Mutations in an antibody Fv against a DUF1398 domain-containing protein

The target is a DUF1398 domain-containing protein: MNPSVLNDCLARALAGAMTFPETIERMIADGVERYDADLALLQMRHYGPDGGAHTEEIPLPRAPAVAAEFSAEGVKGAIASIQRREIGYPEFLRRIMAAGAAAYSVYLNGRKAIYFGRCGDFHVEPFPPPADLRGGNP

The starting Fv, with VH and VL each numbered sequentially: VH: QVQLQESGPGLVKPSQTLSLTCSFSGFSLSAEGVRVGWIRQPSGKGLEWLAYIFANDFKLYNPSLKSRLTISKDTSKNQVSLKITSVTAADTAVYFCARGMFKRTSYWGQGTLVTVSS VL: DIQMTQSTSSLSASVGDRVTITCRASQRISELLAWYQQKPGKAVKLLIYYASKLQSGVPSRFSGSGSGTDYTLTISSLQQEDFATYFCQQNYGGTYTFGQGTKLEIK

Predicted starting complex, target first:
């Protein structure tokens, strides 16, 4: 895993310059198998298959507090909005934090993301099928 | 509604710096995912992307020209500026300002001709 | 750098014809491709984004298709106002490379 590639992926995602499918393809090519976002700390951690790890800060302006109550409906609503290209990645993060997501994990080989609340509630979101993977999908 | 207007010098001498300004209205360069940038077209030739600046000040440059390009914005004036250093005759072109959001570049200015000549 | 090739520089056709313009990327671009129309004295117009999505206000006779490295723009029944130059453009991974353009002329 190359830290400069991973830093660039996050910078582009935050700017709206790169979609989730583009990011996933680039992370896979760089040897990432999974990554975690800690929304309390605003940190992202990438993992490779050999135990290598890379941590970076998520520079999120106007970050809300993570809500105490987890709303899977709120998380799904934010996912639908970013997939429809109505919002960017920073606003997506704000909305899931306001919906009570304290963290999420993305599993590149398992092709799913899992969003976690403060009490262990969770929502599993499968990646869209590869044939339908066309820009703007998280 | 969305409008972009290019302003440039018309004529620039070789080795000088070309400065361009895009003044726009009908949108804010503070909205997430919005970008404004520059594309040029030499006479009778194709389009060449130069640079974009994003609302969060993230910048992308054409890699083949990156060492000569500087893009900046003034959000309070609704302006985006481009500088191209050390110009030659190869920089003679019509310069377009364009606004995009995410993967769509939906709005283009009419372009301004810049001629590099002694 | 990702290079975009439009192998046909000009194409002659008549009103009512079905026209196909092709574009090839030097690498896979995950369908992050747009088509633009340019007429002299007019602003450049976006027609298609994400390879196949029609921009609002663009007539339905325009369609885009393709995947991997090979992409096409189709005009199903050519109109007088469609005689123009057409550019493809990739926007994969933070660069924005145009094809050389295909000029569509009256036969």
């Amino acid at each position: 895993m190359n830290p400069s590639v991973l830093n660039d992926c996050l910078a582009r995602a935050l700017a709206g310059a790169m979609t989730f499918p583009e990011t996933i393809e680039r992370m896979i090519a760089d040897g990432v198998e999974r990554y975690d976002a800690d929304l309390a700390l605003l940190q992202m951690r990438h993992y490779g298959p050999d135990g290598g790890a890379h941590t970076e800060e998520i520079p999120l302006p106007r970050a809300p507090a993570v809500a105490a109550e987890f709303s899977a409906e709120g998380v799904k609503g934010a996912i639908a909005s970013i997939q429809r290209r109505e919002i960017g990645y920073p606003e997506f993060l704000r909305r899931i934090m306001a919906a009570g997501a304290a963290a999420y994990s993305v599993y590149l080989n398992g092709r799913k993301a899992i969003y976690f609340g403060r009490c262990g509630d969770f929502h599993v979101e499968p990646f869209p099928p590869p044939a339908d993977l066309r820009g703007g999908n998280p | 509604q969305v409008q972009l207007q290019e302003s440039g010098p018309g004529l620039v001498k070789p080795s000088q710096t070309l400065s361009l300004t895009c003044s726009f209205s009908g949108f804010s360069l503070s909205a997430e995912g919005v970008r404004v940038g520059w594309i040029r077209q030499p006479s009778g030739k194709g389009l060449e992307w130069l640079a974009y600046i994003f609302a969060n000040d993230f910048k992308l440059y054409n890699p083949s020209l990156k060492s000569r390009l500087t893009i900046s914005k003034d959000t309070s004036k609704n302006q985006v500026s481009l500088k191209i250093t050390s110009v030659t005759a190869a920089d003679t072109a019509v310069y377009f300002c364009a606004r995009g959001m995410f993967k769509r570049t939906s709005y283009w200015g009419q372009g301004t001709l810049v001629t590099v000549s002694s | 750098d990702i290079q975009m090739t439009q192998s046909t520089s000009s194409l002659s056709a008549s009103v009512g014809d079905r026209v196909t313009i092709t574009c090839r990327a030097s690498q896979r671009i995950s369908e992050l491709l747009a088509w633009y129309q340019q007429k002299p004295g007019k602003a450049v117009k976006l027609l298609i984004y994400y390879a196949s999505k029609l921009q609002s206000g663009v007539p339905s006779r325009f369609s885009g298709s393709g995947s991997g490295t090979d992409y096409t723009l189709t005009i199903s029944s050519l109109q007088q106002e469609d005689f123009a130059t057409y550019f493809c453009q990739q926007n994969y991974g933070g660069t924005y490379t145009f094809g050389q353009g295909t000029k569509l002329e009256i036969k």

All structures and binding effects here are predictions from computed models, not measurements.

1. VH S30T with VH E32D, both in CDR-H1, is predicted to favor binding. VH E32 forms salt bridges with target R62 and R94 but sits near the like-charged target E91. The shorter aspartate gives up those bridges, stays against target P90 and hydrogen bonds to the backbone of target E91. Less repulsion may explain the gain, although VH S30T, which makes no steady contact before or after, could also contribute. This variant becomes the template, the running best on which the next is built.

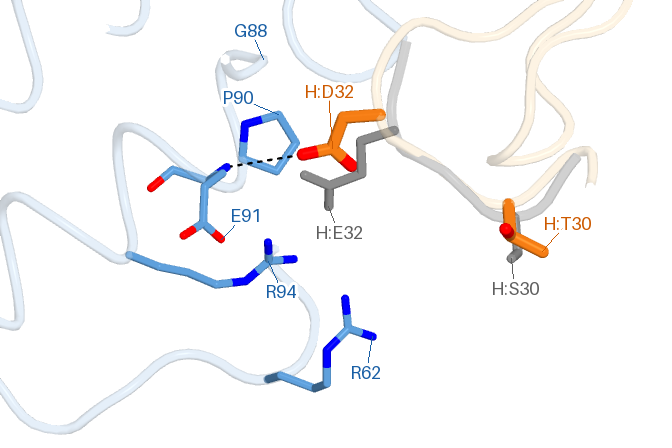
VH E32D and S30T near target R62, P90, E91 and R94, with old side chains gray, new ones orange and target residues blue. These views use one predicted model apiece and draw its polar contacts as dashes; a bond that most other predictions lack is treated as absent in the text.

2. The VH F54N, F58R variant shows greatly reduced predicted binding. In the template, these CDR-H2 rings cover an alanine-rich patch, VH F54 lying on target A15 and A17, and VH F58 on target A11, R12 and A15. The variant has no reliable binding orientation. Polar side chains probably suit this surface poorly, and arginine may also repel target R12. The template stays.

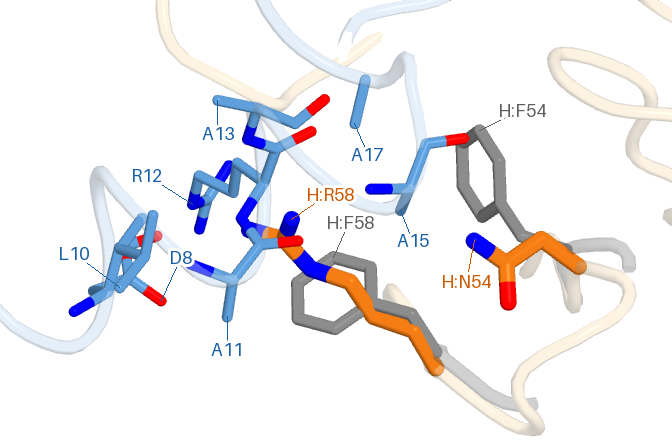
VH F54N and F58R, overlaid on the template's pose, near target A11, R12, A15 and A17.

3. Modelling estimates that VH F58Q with VL R28I sharply diminishes binding. The pair removes both the ring covering target A11, R12 and A15 and the VL arginine that bridges to target E25. The Fv can no longer be placed with confidence, and the mutations' separate effects are unknown. Neither is kept.

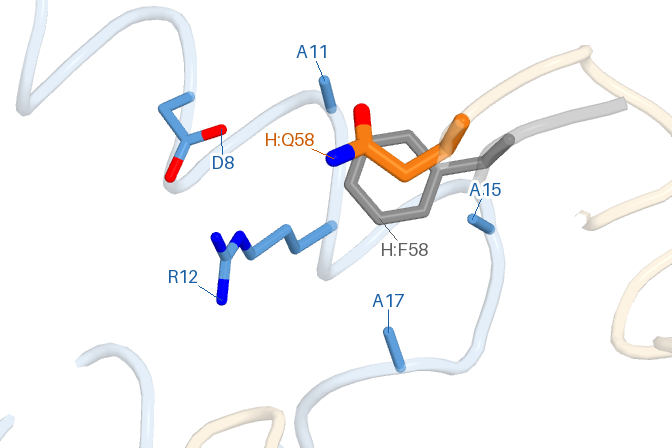
VH F58Q beside target A11, R12 and A15.

4. Here VH F54N with VH L60I greatly lowers predicted binding, again leaving no dependable pose. VH L60 only grazes target R12 and A17, whereas VH F54 rests on target A15 and A17. Losing the ring seems the likelier cause, but this variant does not isolate it. The template is unchanged.

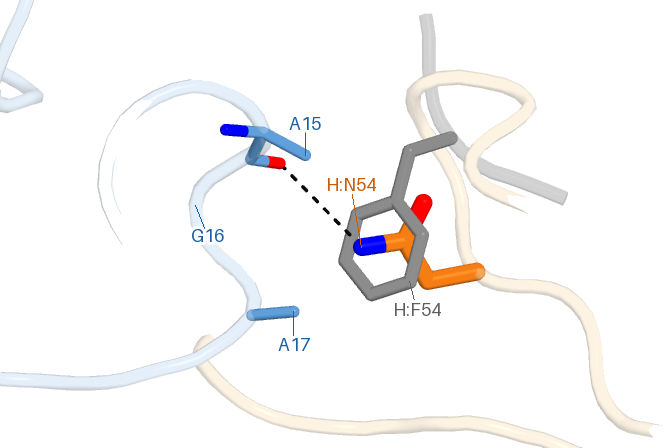
VH F54N beside target A15, G16 and A17.

5. Note that VH F54L with VH F58I is expected to weaken the complex severely. The Fv adopts a different pose, with these positions leaving the alanine patch: VH L54 meets target E69 and VH I58 meets target A98. Both replacements are hydrophobic, so hydrophobicity alone appears insufficient, and ring size or flatness probably matters. Both are dropped.

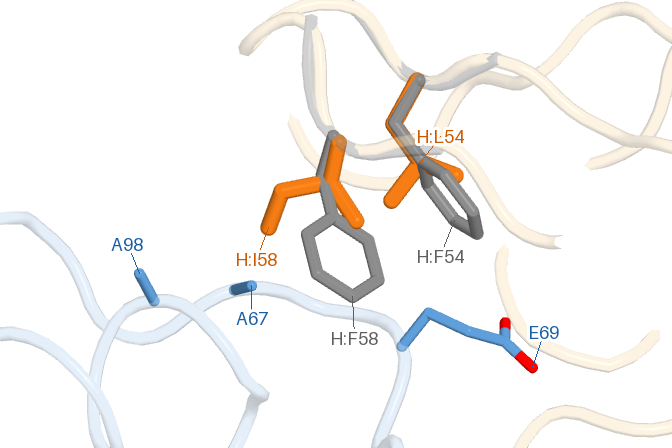
VH F54L and F58I near target A67, E69 and A98, with the old binder overlaid on the new pose.

6. VH L60E, in CDR-H2, is predicted to favor binding. Where leucine only brushes target R12 and A17, glutamate forms a salt bridge with that arginine, plausibly making better use of a position next to a positive charge. Elsewhere, VH G33 gains a backbone-to-backbone hydrogen bond with target A15, while the VL G93 backbone loses its bond to target R12. The mutation joins the template.

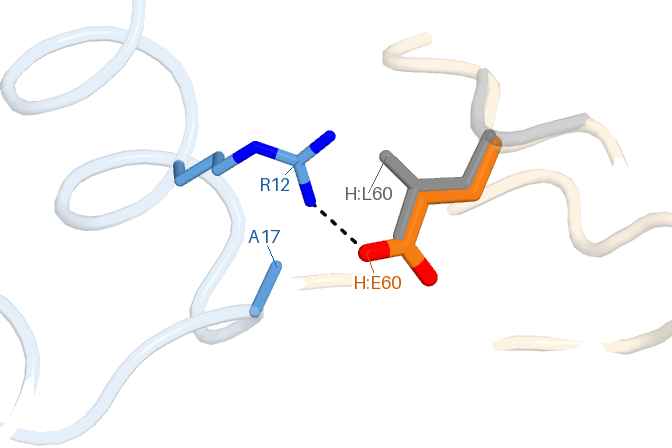
VH L60E beside target R12 and A17.

7. The VH F102S variant shows much weaker predicted binding. This CDR-H3 phenylalanine nestles against target loop residues G16, R85, I87 and G88, while serine hardly reaches target R85. Glycines leave backbone exposed for a flat ring to lie on, and serine is presumably too small to fill that space. The phenylalanine stays.

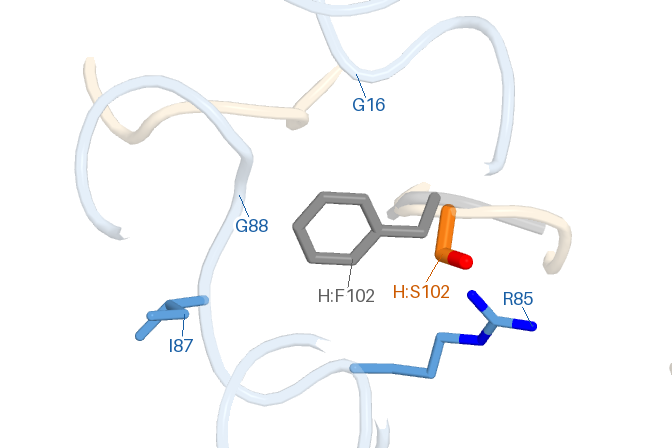
VH F102S among target G16, R85, I87 and G88.

8. Modelling estimates that VL Y50A leaves binding about the same. The CDR-L2 tyrosine lies against target R85 and hydrogen bonds to it, while alanine makes no lasting contact. The bridge from VL R28 to target E25 also disappears. The contacts do not explain why these losses cost so little. The template keeps its tyrosine.

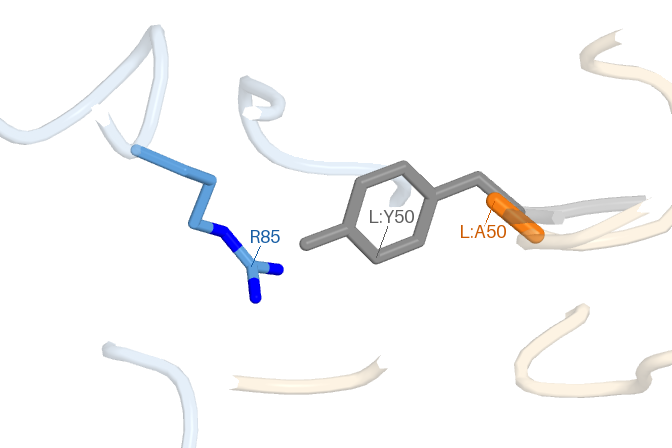
VL Y50A beside target R85.

9. Here VH E60V lowers predicted binding. The salt bridge to target R12 becomes a glancing contact, VH K103 comes off target T19, and VL R28 loses its bridge to target E25. With both leucine and valine trailing glutamate, charge pairing is the likely advantage at this position. VH E60 is retained.

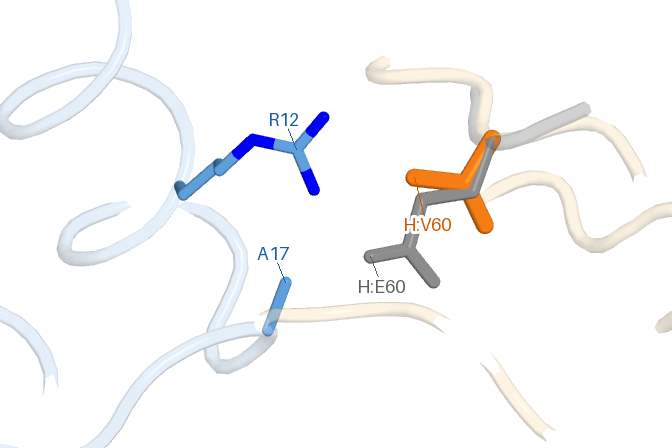
VH E60V beside target R12 and A17.

10. Note that VH M101R, in CDR-H3, is expected to strengthen the complex. Methionine has no steady target contact, and arginine only just reaches target E86, while the backbone bond between VH G33 and target A15 is lost. Longer-range attraction to the glutamate could help, but the contacts alone do not account for the gain. This variant becomes the template.

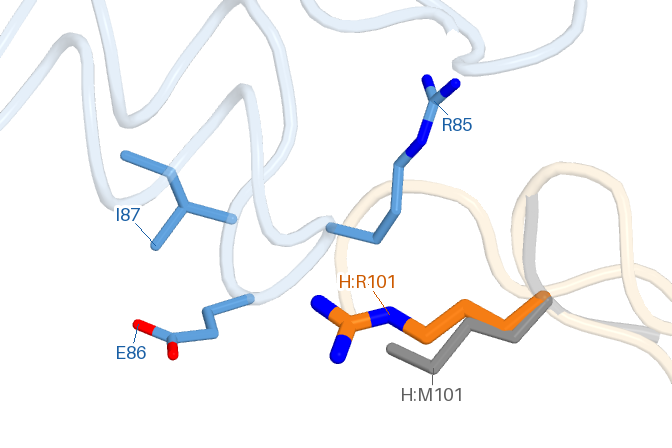
VH M101R near target R85, E86 and I87.

11. VH D32Q with VL R28Y is predicted to disfavor binding. Glutamine preserves the aspartate's contact with target P90 and its hydrogen bond to the target E91 backbone. VL R28 has no stable contact in this template, and tyrosine merely skims target E25 and P130. VL S30 loses its hydrogen bond to target E25, while VH G33 regains its bond to target A15. The lost bond or the altered charges may matter, but neither mutation can be singled out, and neither is kept.

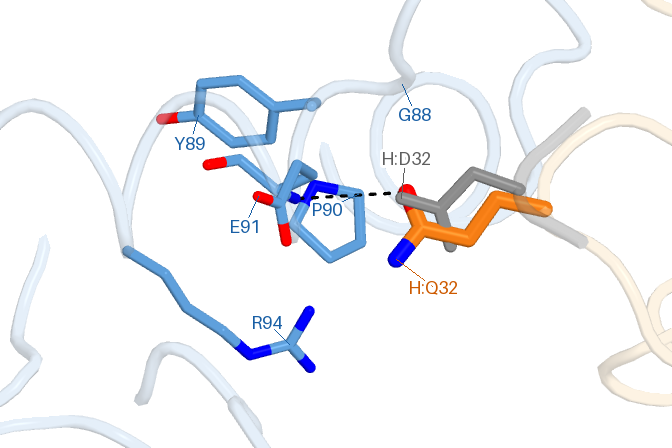
VH D32Q near target P90, E91 and R94.

12. The VH F58V variant shows reduced predicted binding. Phenylalanine now spans target A11, R12, A15 and A17, whereas valine reaches only target A11 and A15. Hydrogen bonds appear from VH G33 and N56 to the target backbone at A15 and A11, respectively, but those from VH D32 to target E91 and VL S30 to target E25 vanish. Poorer coverage of the patch probably contributes, and the template stays.

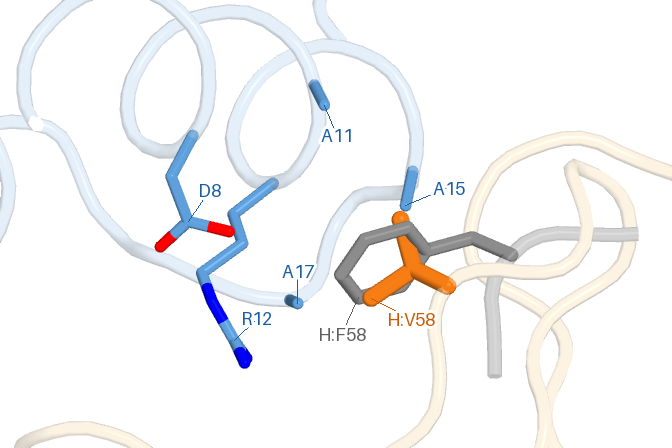
VH F58V beside target A11, R12, A15 and A17.

13. Modelling estimates that VH K103S with VL G93D greatly diminishes binding. The lysine bridges to target E22, rests on target T19 and hydrogen bonds to the target A17 backbone, while the VL G93 backbone bonds to target E22. In the variant the pose shifts, serine only brushes target R85, and aspartate finds no steady partner. The VH D32 bond to target E91, the VL E31 bridge to target R134 and VL Y92 packing against target E22 go too. Removing a positive charge and adding a negative one near target E22 is plausibly unfavorable on both counts. Neither is carried forward.

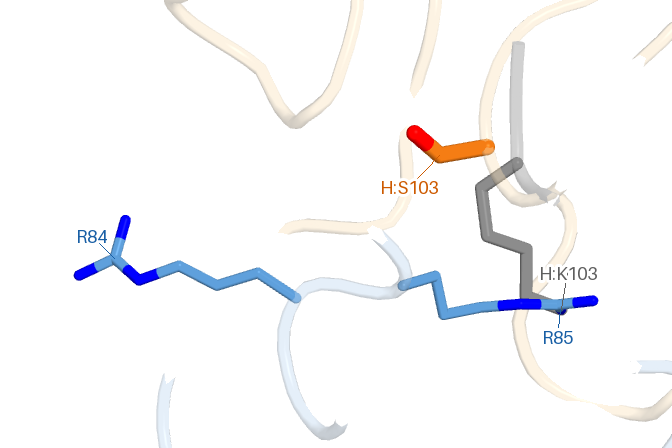
VH K103S near target R84 and R85, with the old binder overlaid on the new pose.

14. Here VH F58L lowers predicted binding. Leucine keeps contact with target R12 and A15 but misses target A11 and A17. Like valine, it seems unable to cover as much of the patch as the ring does, so VH F58 stays.

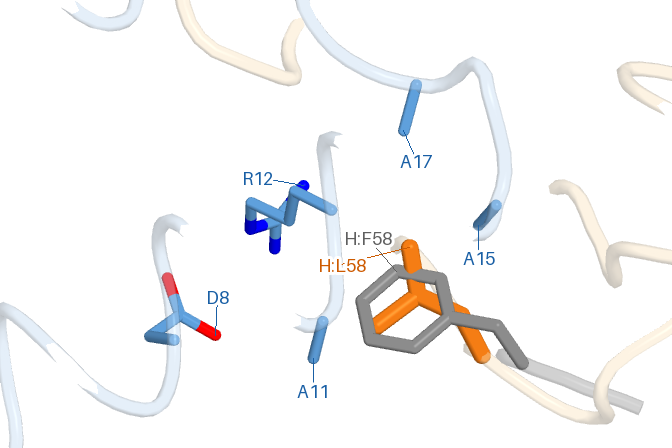
VH F58L beside target A11, R12, A15 and A17.

15. Note that VL S30R, in CDR-L1, is expected to leave the complex about as strong as before. Serine's hydrogen bond to target E25 gives way to packing and a salt bridge with the same residue, but neighboring VL E31 loses its bridge to target R134. The gain and loss may cancel, and the template is unchanged.

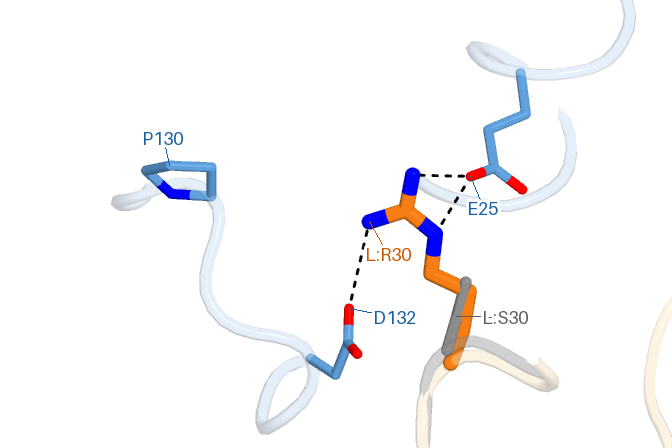
VL S30R near target E25, P130 and D132.

The best design is variant 10, which carries VH S30T, E32D, L60E and M101R and is predicted to bind far better than the start, with a confidently modelled interface: VH: QVQLQESGPGLVKPSQTLSLTCSFSGFSLTADGVRVGWIRQPSGKGLEWLAYIFANDFKEYNPSLKSRLTISKDTSKNQVSLKITSVTAADTAVYFCARGRFKRTSYWGQGTLVTVSS VL: DIQMTQSTSSLSASVGDRVTITCRASQRISELLAWYQQKPGKAVKLLIYYASKLQSGVPSRFSGSGSGTDYTLTISSLQQEDFATYFCQQNYGGTYTFGQGTKLEIK

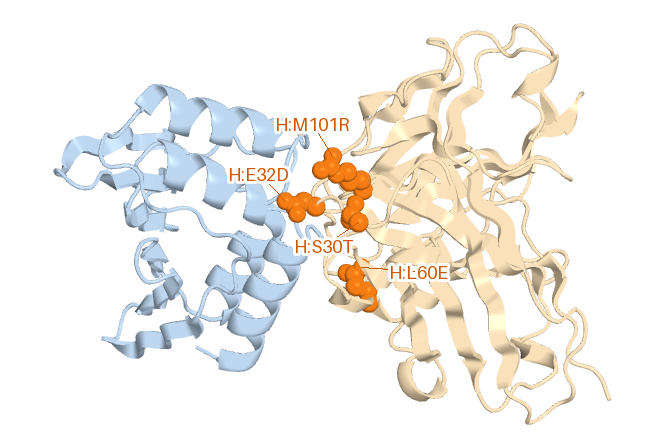
The final complex, with the target pale blue, the binder pale orange and side chains that differ from the start as orange spheres.

For this target, the predictions favor aromatic rings on small residues, surrounded by complementary charges. Keep phenylalanine at VH 58, over the patch around target A15, and at VH 102, against target G16 and G88. VH F54 probably belongs with them, although it is only ever mutated alongside another position.

Around those rings, the predictions favor glutamate at VH 60 facing target R12, and arginine at VH 101 near target E86. Paired mutations more tentatively support lysine at VH 103 and glycine at VL 93 by target E22, and aspartate at VH 32 by target P90. VL 50 tolerates alanine and VL 30 tolerates arginine, with no predicted benefit. Avoid smaller or polar replacements for the phenylalanines, aliphatic residues at VH 60, and a more negative surface opposite target E22.